Researcher: The target is fibrinogen-like protein 1 from Mytilus, possibly a single domain of it: MTTDGGRWTVLVRRMDGSENFNKNWVEYENGFGDLNREFWLGNKYLNILTSTGKTTEMRVDIENFKGEKKYAKYSTFKVGDAASKYTLTLGGFSGNVADGLAHHNNNKFSTPDQDNDNNQNHCATSGQRLGAGWWFNSCDSACFTLSYANNKEGLTGESLIQWEVWGGSGFSLKYAAMMIRRV

The starting design is a 71-residue minibinder: MSEEDAIEEFMKLFAEFQRFMRNGNDRREREKLIEILEALLEILDDEDDDDDDVKALKEMLRAMLKELKNQ

Folding the sequences together gives this model.
């Protein structure tokens, strides 16, 4: 069984552009969206579920508009508490696509109303981005909370959900999910 | 029930909830899941003065119940 649907907990899913990810800090903390379609679980829950004594692994599933599918896995995944600004910690990368999250490791979470990134400009709202919450560095090489390709006229590349090391900046995703499991 | 056990049971139930919401439409399965979620919530509610982690788990259990009961 390639996925044990009863064992993986999905944290974020993109599939159709039905949910607006231009949300502020409190919304990203509490979670939003439709658990049946597109959603963000909530940073407070990401912290709780990854801060126990057991190791948590994380899996990424991505699909492009050509129907090609890739995955990435991280043998360790942790999201820090609110005081840490929900800092992301990753380790043990594997997969059939290059590591798109390496640039994001050890970075704080940022939203349109709270800039915690490493850029002079506010990554969450700068350039052609229409607002997102993510572990921005300066700025991103992967981001699942940007706009979906078919819901914003004139958006390309960096404004869209992406895994840049797969297909480059003019390439967007039809499906993206992050999910966790305890080991 | 220890806090570690509560987190473990929550993760199992949340995974079942997500699978049901994706694929399930069986009324008996929904009612069973509601009963199990309510039982866990009741156990955790008996732990007065819970820390922030347990409070957040209870909030998510209530949200899951709301989704199931709105069907």
């Amino acid at each position: 069984m390639t996925t044990d649907g009863g064992r993986w907990t999905v944290l974020v899913r993109r599939m159709d552009g039905s949910e607006n990810f231009n949300k502020n800090w409190v919304e990203y903390e509490n979670g939003f969206g439709d658990l049946n379609r597109e959603f963000w679980l909530g940073n407070k829950y990401l912290n709780i579920l990854t801060s126990t004594g057991k190791t948590t692994e994380m899996r990424v599933d991505i699909e492009n508009f050509k129907g090609e599918k890739k995955y990435a896995k991280y043998s360790t995944f942790k999201v820090g508490d609110a005081a840490s600004k929900y800092t992301l910690t990753l380790g043990g990368f594997s997969g059939n696509v290059a590591d798109g999250l390496a640039h994001h490791n050890n970075n704080k979470f940022s939203t349109p109303d709270q800039d915690n990134d490493n850029n002079q400009n506010h990554c969450a709202t700068s350039g052609q981005r229409l607002g997102a919450g993510w572990w921005f560095n300066s700025c991103d090489s992967a981001c699942f909370t940007l706009s979906y390709a078919n819901n914003k006229e004139g958006l390309t590349g960096e404004s869209l959900i992406q895994w840049e090391v797969w297909g480059g900046s003019g390439f967007s995703l039809k499906y993206a999910a992050m999910m966790i499991r305890r080991v | 029930m220890s806090e570690e056990d509560a987190i473990e049971e929550f993760m199992k139930l949340f995974a079942e909830f997500q699978r049901f919401m994706r694929n399930g439409n069986d009324r008996r399965e929904r009612e069973k899941l509601i009963e199990i979620l309510e039982a866990l919530l009741e156990i955790l509610d008996d732990e007065d003065d819970d820390d922030d982690d347990v409070k957040a788990l209870k909030e998510m259990l209530r949200a899951m119940l709301k989704e199931l009961k709105n069907q």

How does it sit?

Modeller: Every structure and outcome here is a prediction, with no binding measurements behind it. Binder helix 1 lays I7, F10, M11, F14 and F17 across a largely nonpolar surface that includes target T52, L49, I180, L41 and L35. Binder E4 and E8 form salt bridges with target R182, and binder Q18 hydrogen-bonds to the backbone of target V10. Helix 3 rests against the target helix bearing K44, Y45 and I48.

Researcher: Call the best design so far the parent. What happens if we mutate the binder from E to Q at position 4 and L to F at position 57?

Modeller: The pair is predicted to be damaging. The variant has no reliable placement, so its contacts are unknown. Glutamine gives up the charge that pairs with target R182, and phenylalanine adds bulk in helix 3 beside target I48. Either could be responsible.

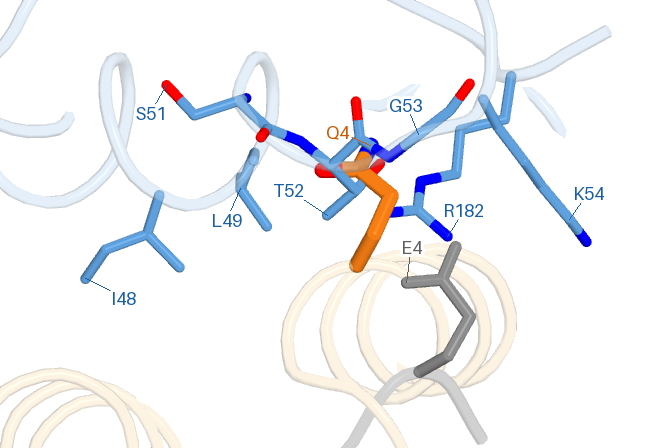
E to Q at position 4, overlaid on the parent's pose near target K54 and R182, with the old side chain gray, the new one orange and target residues blue. Only one of the repeated predictions is pictured each time, with dashes for its possible hydrogen bonds; some don't hold up in repeat predictions, and the text doesn't count them.

Researcher: What about K to D at position 12 with M to L at position 21?

Modeller: The modelled interaction gets stronger, and this variant becomes the parent. In helix 1, K12 has no consistent partner, whereas D12 forms a salt bridge with target R182. L21 keeps methionine's contact with target N36 and adds nonpolar packing against target L35. Binder I7 loses touch with target R182. Both mutations plausibly help, but their shares cannot be separated.

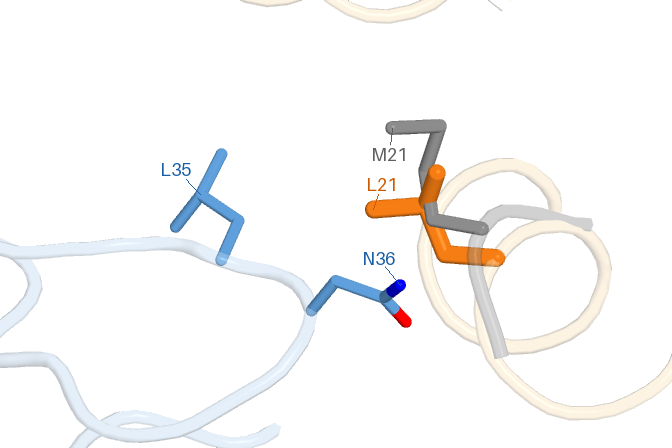
M to L at position 21, beside target L35 and N36.

Researcher: And E to L at position 8 with D to T at position 12?

Modeller: Together they are predicted to be severely damaging, and no dependable pose emerges. The parent's E8 pairs with target K54 and its D12 with target R182. Removing both acids probably leaves this basic patch without suitable partners.

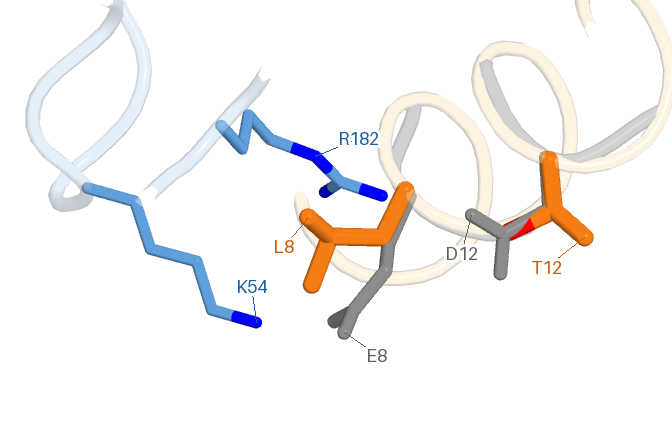
E to L at position 8 and D to T at position 12, overlaid on the parent's pose by target K54 and R182.

Researcher: How does F to L at position 14 fare?

Modeller: It is predicted to be highly advantageous and is carried forward. Both side chains sit mid-helix against target T9 and L41, so the partners alone do not explain the gain. Binder F10 now reaches target Y45, while binder M11 leaves target R182. Perhaps the smaller leucine lets the helix seat better.

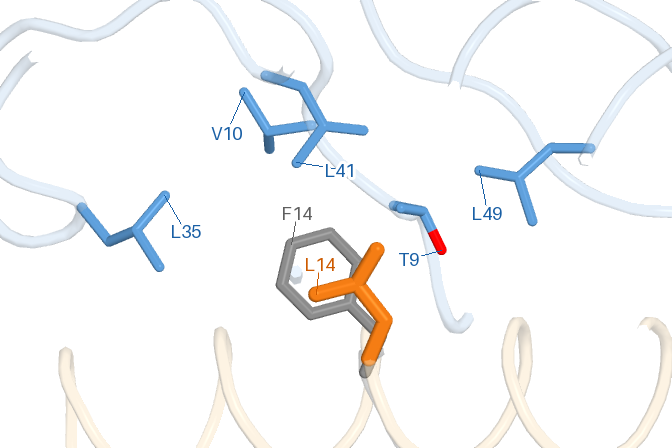
F to L at position 14, among target T9, V10, L35, L41 and L49.

Researcher: Take E to Y at position 8 with A to T at position 15.

Modeller: This gives a stronger modelled interaction and a new parent. E8 offers a salt bridge to target R182. Y8 instead lies against target T52, K54 and R182, hydrogen-bonding to T52 and the K54 backbone. A15 simply touches target T9, whereas T15 hydrogen-bonds to it and contacts target R7. Binder D12 pairs with target R182 here, and binder E4 bonds to the target G53 backbone. Both new side chains combine packing with a hydroxyl, though neither can claim the gain alone.

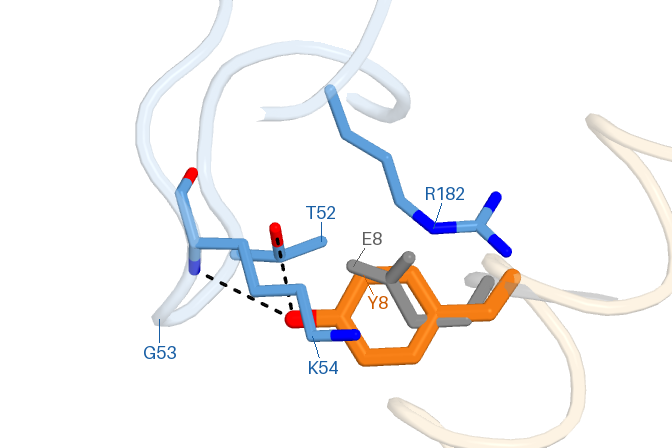
E to Y at position 8, beside target T52, G53, K54 and R182.

Researcher: What does M to F at position 60 do?

Modeller: It is predicted to be tolerated, with no clear gain, so the parent stays. From helix 3, methionine touches target Y45, and phenylalanine extends to target L35 and L41 as well. Binder F10 loses its contact with target Y45, which may cancel the benefit.

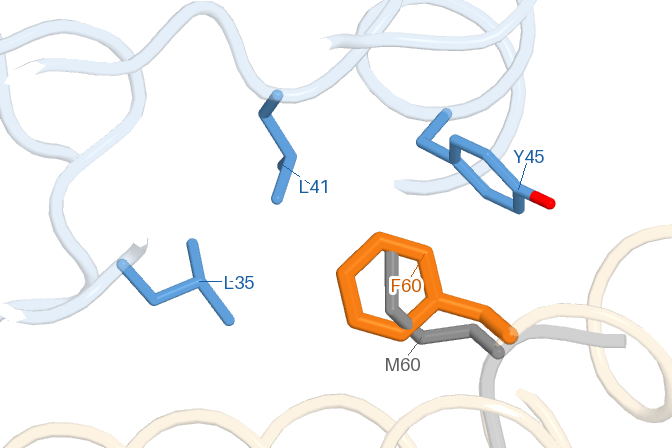
M to F at position 60, near target L35, L41 and Y45.

Researcher: Suppose we combine Y to Q at position 8 with E to I at position 16.

Modeller: The modelled interaction gets much weaker. Q8 can hydrogen-bond to target K54 and R182, but lacks the ring's packing and its bond to target T52. I16 only grazes target R7, where E16 forms a salt bridge. Binder D12 also loses its pairing with target R182. The cost probably comes from some mix of lost ring surface and lost charge pairing.

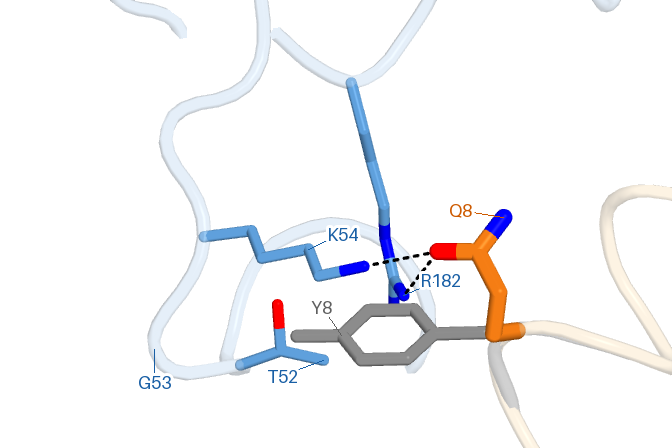
Y to Q at position 8, with target T52, G53, K54 and R182.

Researcher: What about R to A at position 22 with M to F at position 60?

Modeller: The modelled interaction is essentially unchanged, and the parent is retained. Alanine removes a positive charge close to target R13, along with the packing there, and just brushes target N36. F60 again gains target L35 and L41 while binder F10 loses target Y45. Since F60 alone is neutral, relieving the apparent repulsion seems to bring little net benefit.

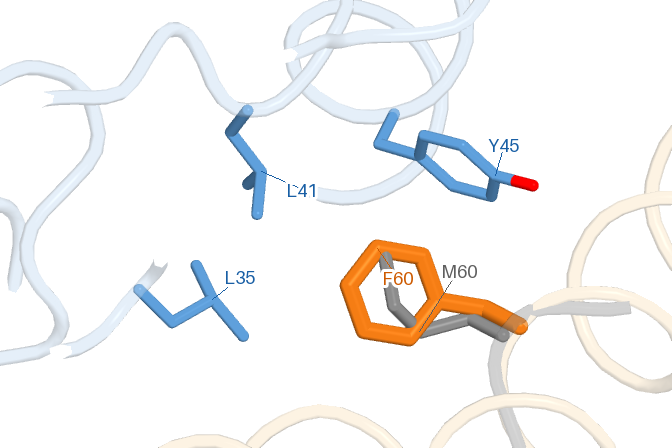
M to F at position 60, facing target L35, L41 and Y45.

Researcher: And F to I at position 10?

Modeller: That mutation is predicted to be damaging. Phenylalanine spans target Y45 and L49, while isoleucine makes no lasting target contact. Binder A56 also loses target Y45, and a new contact between binder R19 and target R7 does not compensate. This site appears to need the ring's reach.

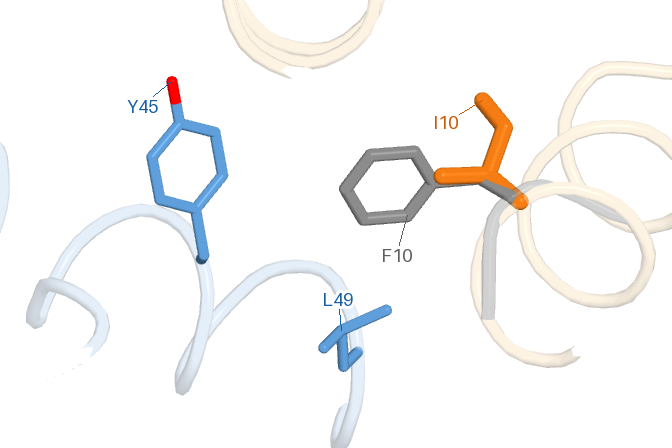
F to I at position 10, near target Y45 and L49.

Researcher: How about I to V at position 7 with D to R at position 46?

Modeller: These are predicted to be tolerated, without displacing the parent. Valine, though shorter, keeps isoleucine's contacts with target I48, L49 and T52. Position 46 lies in helix 2, where neither side chain engages the target consistently, which may explain why reversing its charge matters little.

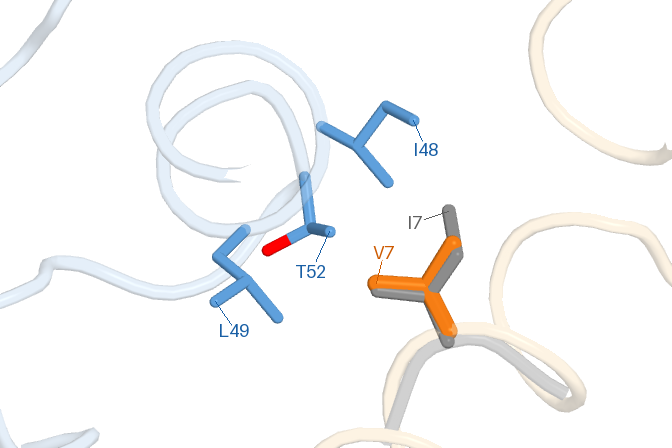
I to V at position 7, against target I48, L49 and T52.

Researcher: Consider F to Y at position 10 with E to R at position 59.

Modeller: A far weaker modelled interaction results, with no trustworthy pose. Tyrosine adds a hydroxyl to the ring that nestles against target Y45 and L49 in the parent. Arginine replaces helix 3's acidic partner for target K44 with a like charge. A poorly accommodated hydroxyl, repulsion or both could explain it.

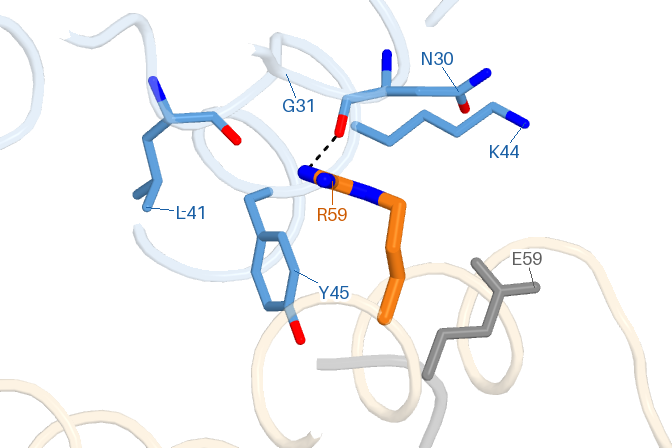
E to R at position 59, near target L41, K44 and Y45.

Researcher: What follows from M to I at position 11 with Q to E at position 18?

Modeller: The prediction is heavily damaging, and the binder's placement becomes uncertain. In the parent, M11 reaches target L49, I180 and R181, and Q18 hydrogen-bonds to the target V10 backbone. Isoleucine is shorter, and glutamate cannot donate a hydrogen bond as glutamine's amide can, so both anchors may suffer.

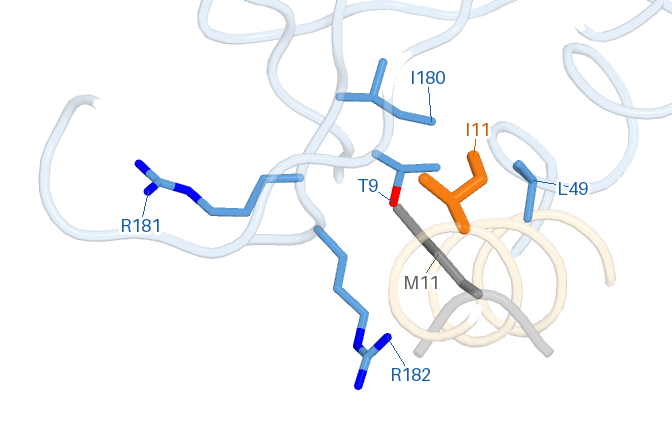
M to I at position 11, overlaid on the parent's pose among target L49, I180 and R181.

Researcher: And I to Y at position 7 with Q to M at position 18?

Modeller: This variant is predicted to be very damaging, and it finds no convincing pose. Tyrosine may be too large for the spot by target I48, L49 and T52 that accepts isoleucine or valine. Methionine has no amide to bond with the target V10 backbone. Their individual effects remain unresolved.

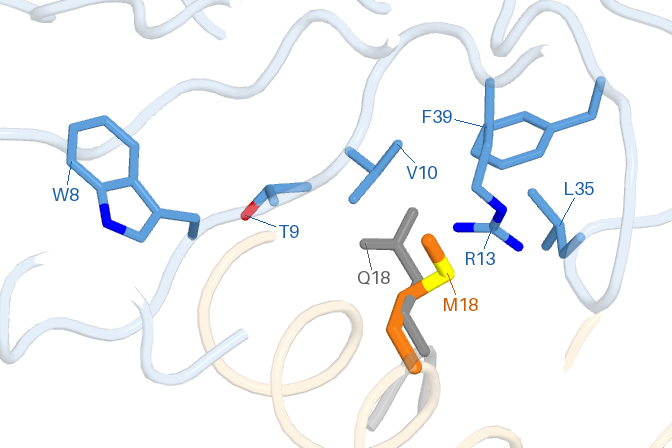
Q to M at position 18, overlaid on the parent's pose near target T9, V10 and R13.

Researcher: What does M to I at position 11 do by itself?

Modeller: The modelled interaction gets weaker. Isoleucine retains target L49 but loses I180 and R181, suggesting that methionine's long, unbranched chain is needed to reach that strand. The drop is smaller than with E18 included, so glutamate probably adds harm of its own in that pair.

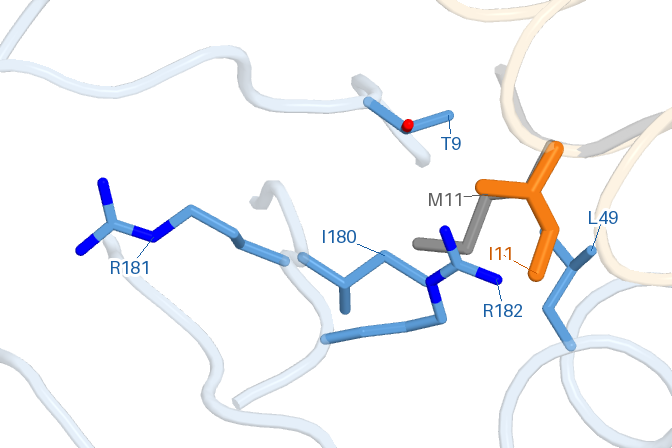
M to I at position 11, with target L49, I180 and R181.

Researcher: What about L to D at position 21 with A to T at position 56?

Modeller: Damaging, according to the prediction. Aspartate gives up leucine's nonpolar contact with target L35. In helix 3, threonine still touches target K44 and Y45 and adds I48, but alanine's backbone hydrogen bond to Y45 disappears. Binder E4 and Y8 lose target T52, while binder F17 and Q18 gain backbone hydrogen bonds to target N36 and binder D12 pairs with target R7. Either mutation could drive this unfavorable exchange.

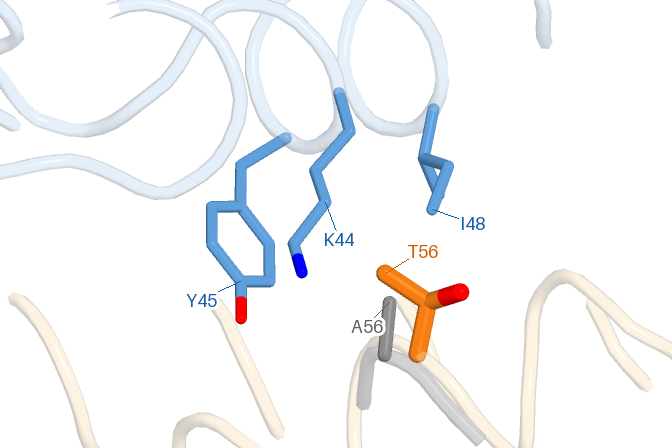
A to T at position 56, beside target K44, Y45 and I48.

Researcher: Take I to M at position 7 with M to Y at position 11.

Modeller: The modelled interaction becomes considerably weaker. The binder shifts: M7 leaves target I48, L49 and T52 and only skims T9, while Y11 lies on target T9 and L35, away from methionine's site. Binder E4 and Y8 lose their hydrogen bonds to target G53 and T52. The new shapes apparently do not fit the original arrangement.

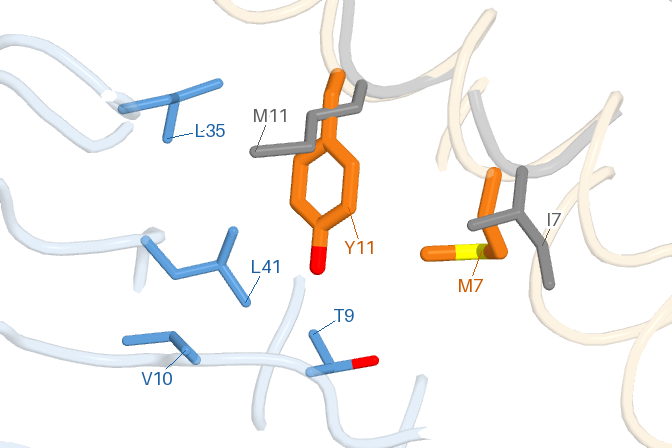
M to Y at position 11 and I to M at position 7, with the old binder overlaid on the new pose by target T9, V10, L35 and L41.

Researcher: And M to V at position 11?

Modeller: Valine is predicted to be strongly damaging. It touches target L49 and R182 but misses I180 and R181. Binder I7 also loses target L49, and binder E4 loses target T52 and G53. As with isoleucine, a short, branched side chain seems to underfill the site, and the smaller valine costs more.

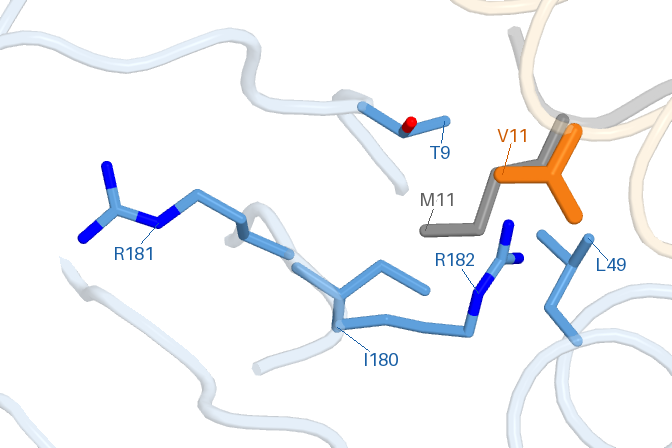
M to V at position 11, among target L49, I180, R181 and R182.

Researcher: What of L to M at position 57?

Modeller: It is predicted to be tolerated, and the parent stands. Leucine only lightly touches target Y45 and I48. Methionine settles against I48, but that extra contact from helix 3 brings no evident gain.

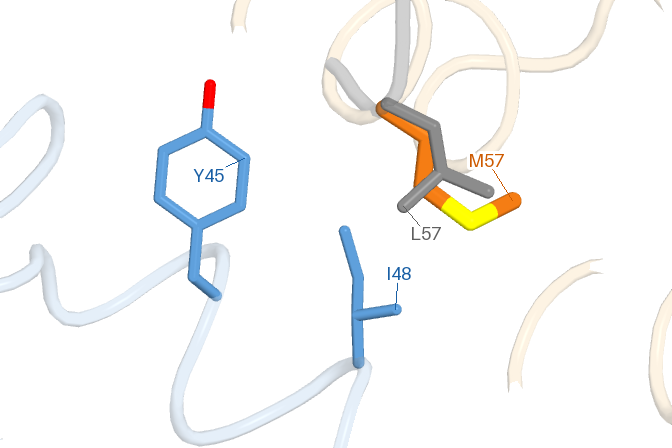
L to M at position 57, near target Y45 and I48.

Researcher: Which design is best overall?

Modeller: The one carrying Y8, D12, L14, T15 and L21. Its modelled interaction is much stronger than the starting design's, and its interface is confidently predicted. The sequence is: MSEEDAIYEFMDLLTEFQRFLRNGNDRREREKLIEILEALLEILDDEDDDDDDVKALKEMLRAMLKELKNQ

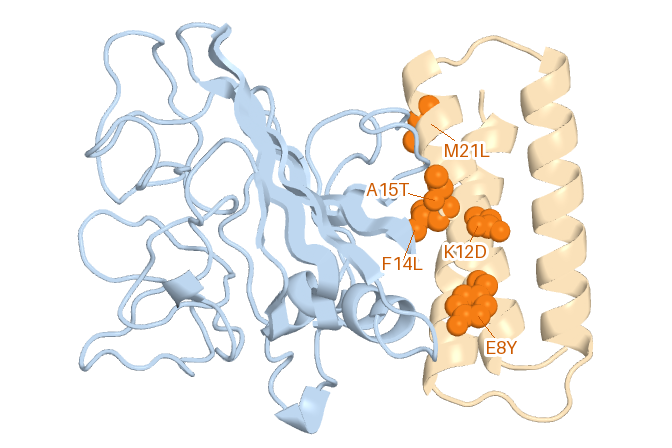
The final complex, with the target pale blue, the binder pale orange and side chains that differ from the start as orange spheres.

Researcher: So what does this target want from a binder?

Modeller: The predictions favor a well-fitted nonpolar face on helix 1. Single mutations give the clearest evidence: leucine over phenylalanine at position 14, phenylalanine over isoleucine at 10, and methionine at 11 to reach target I180 and R181.

Paired mutations point less firmly to isoleucine or valine at 7, leucine at 21, and hydrogen-bonding tyrosine at 8, threonine at 15 and glutamine at 18. They also favor binder acids D12, E16 and E59 opposite target R182, R7 and K44, respectively.

The predictions argue against short, branched side chains at 10 or 11 and, more tentatively, against large rings at 7 or 11, losing the amide at 18, or removing those acids. The changes at binder positions 22 and 46, and the added packing from M57 or F60, offer no predicted advantage.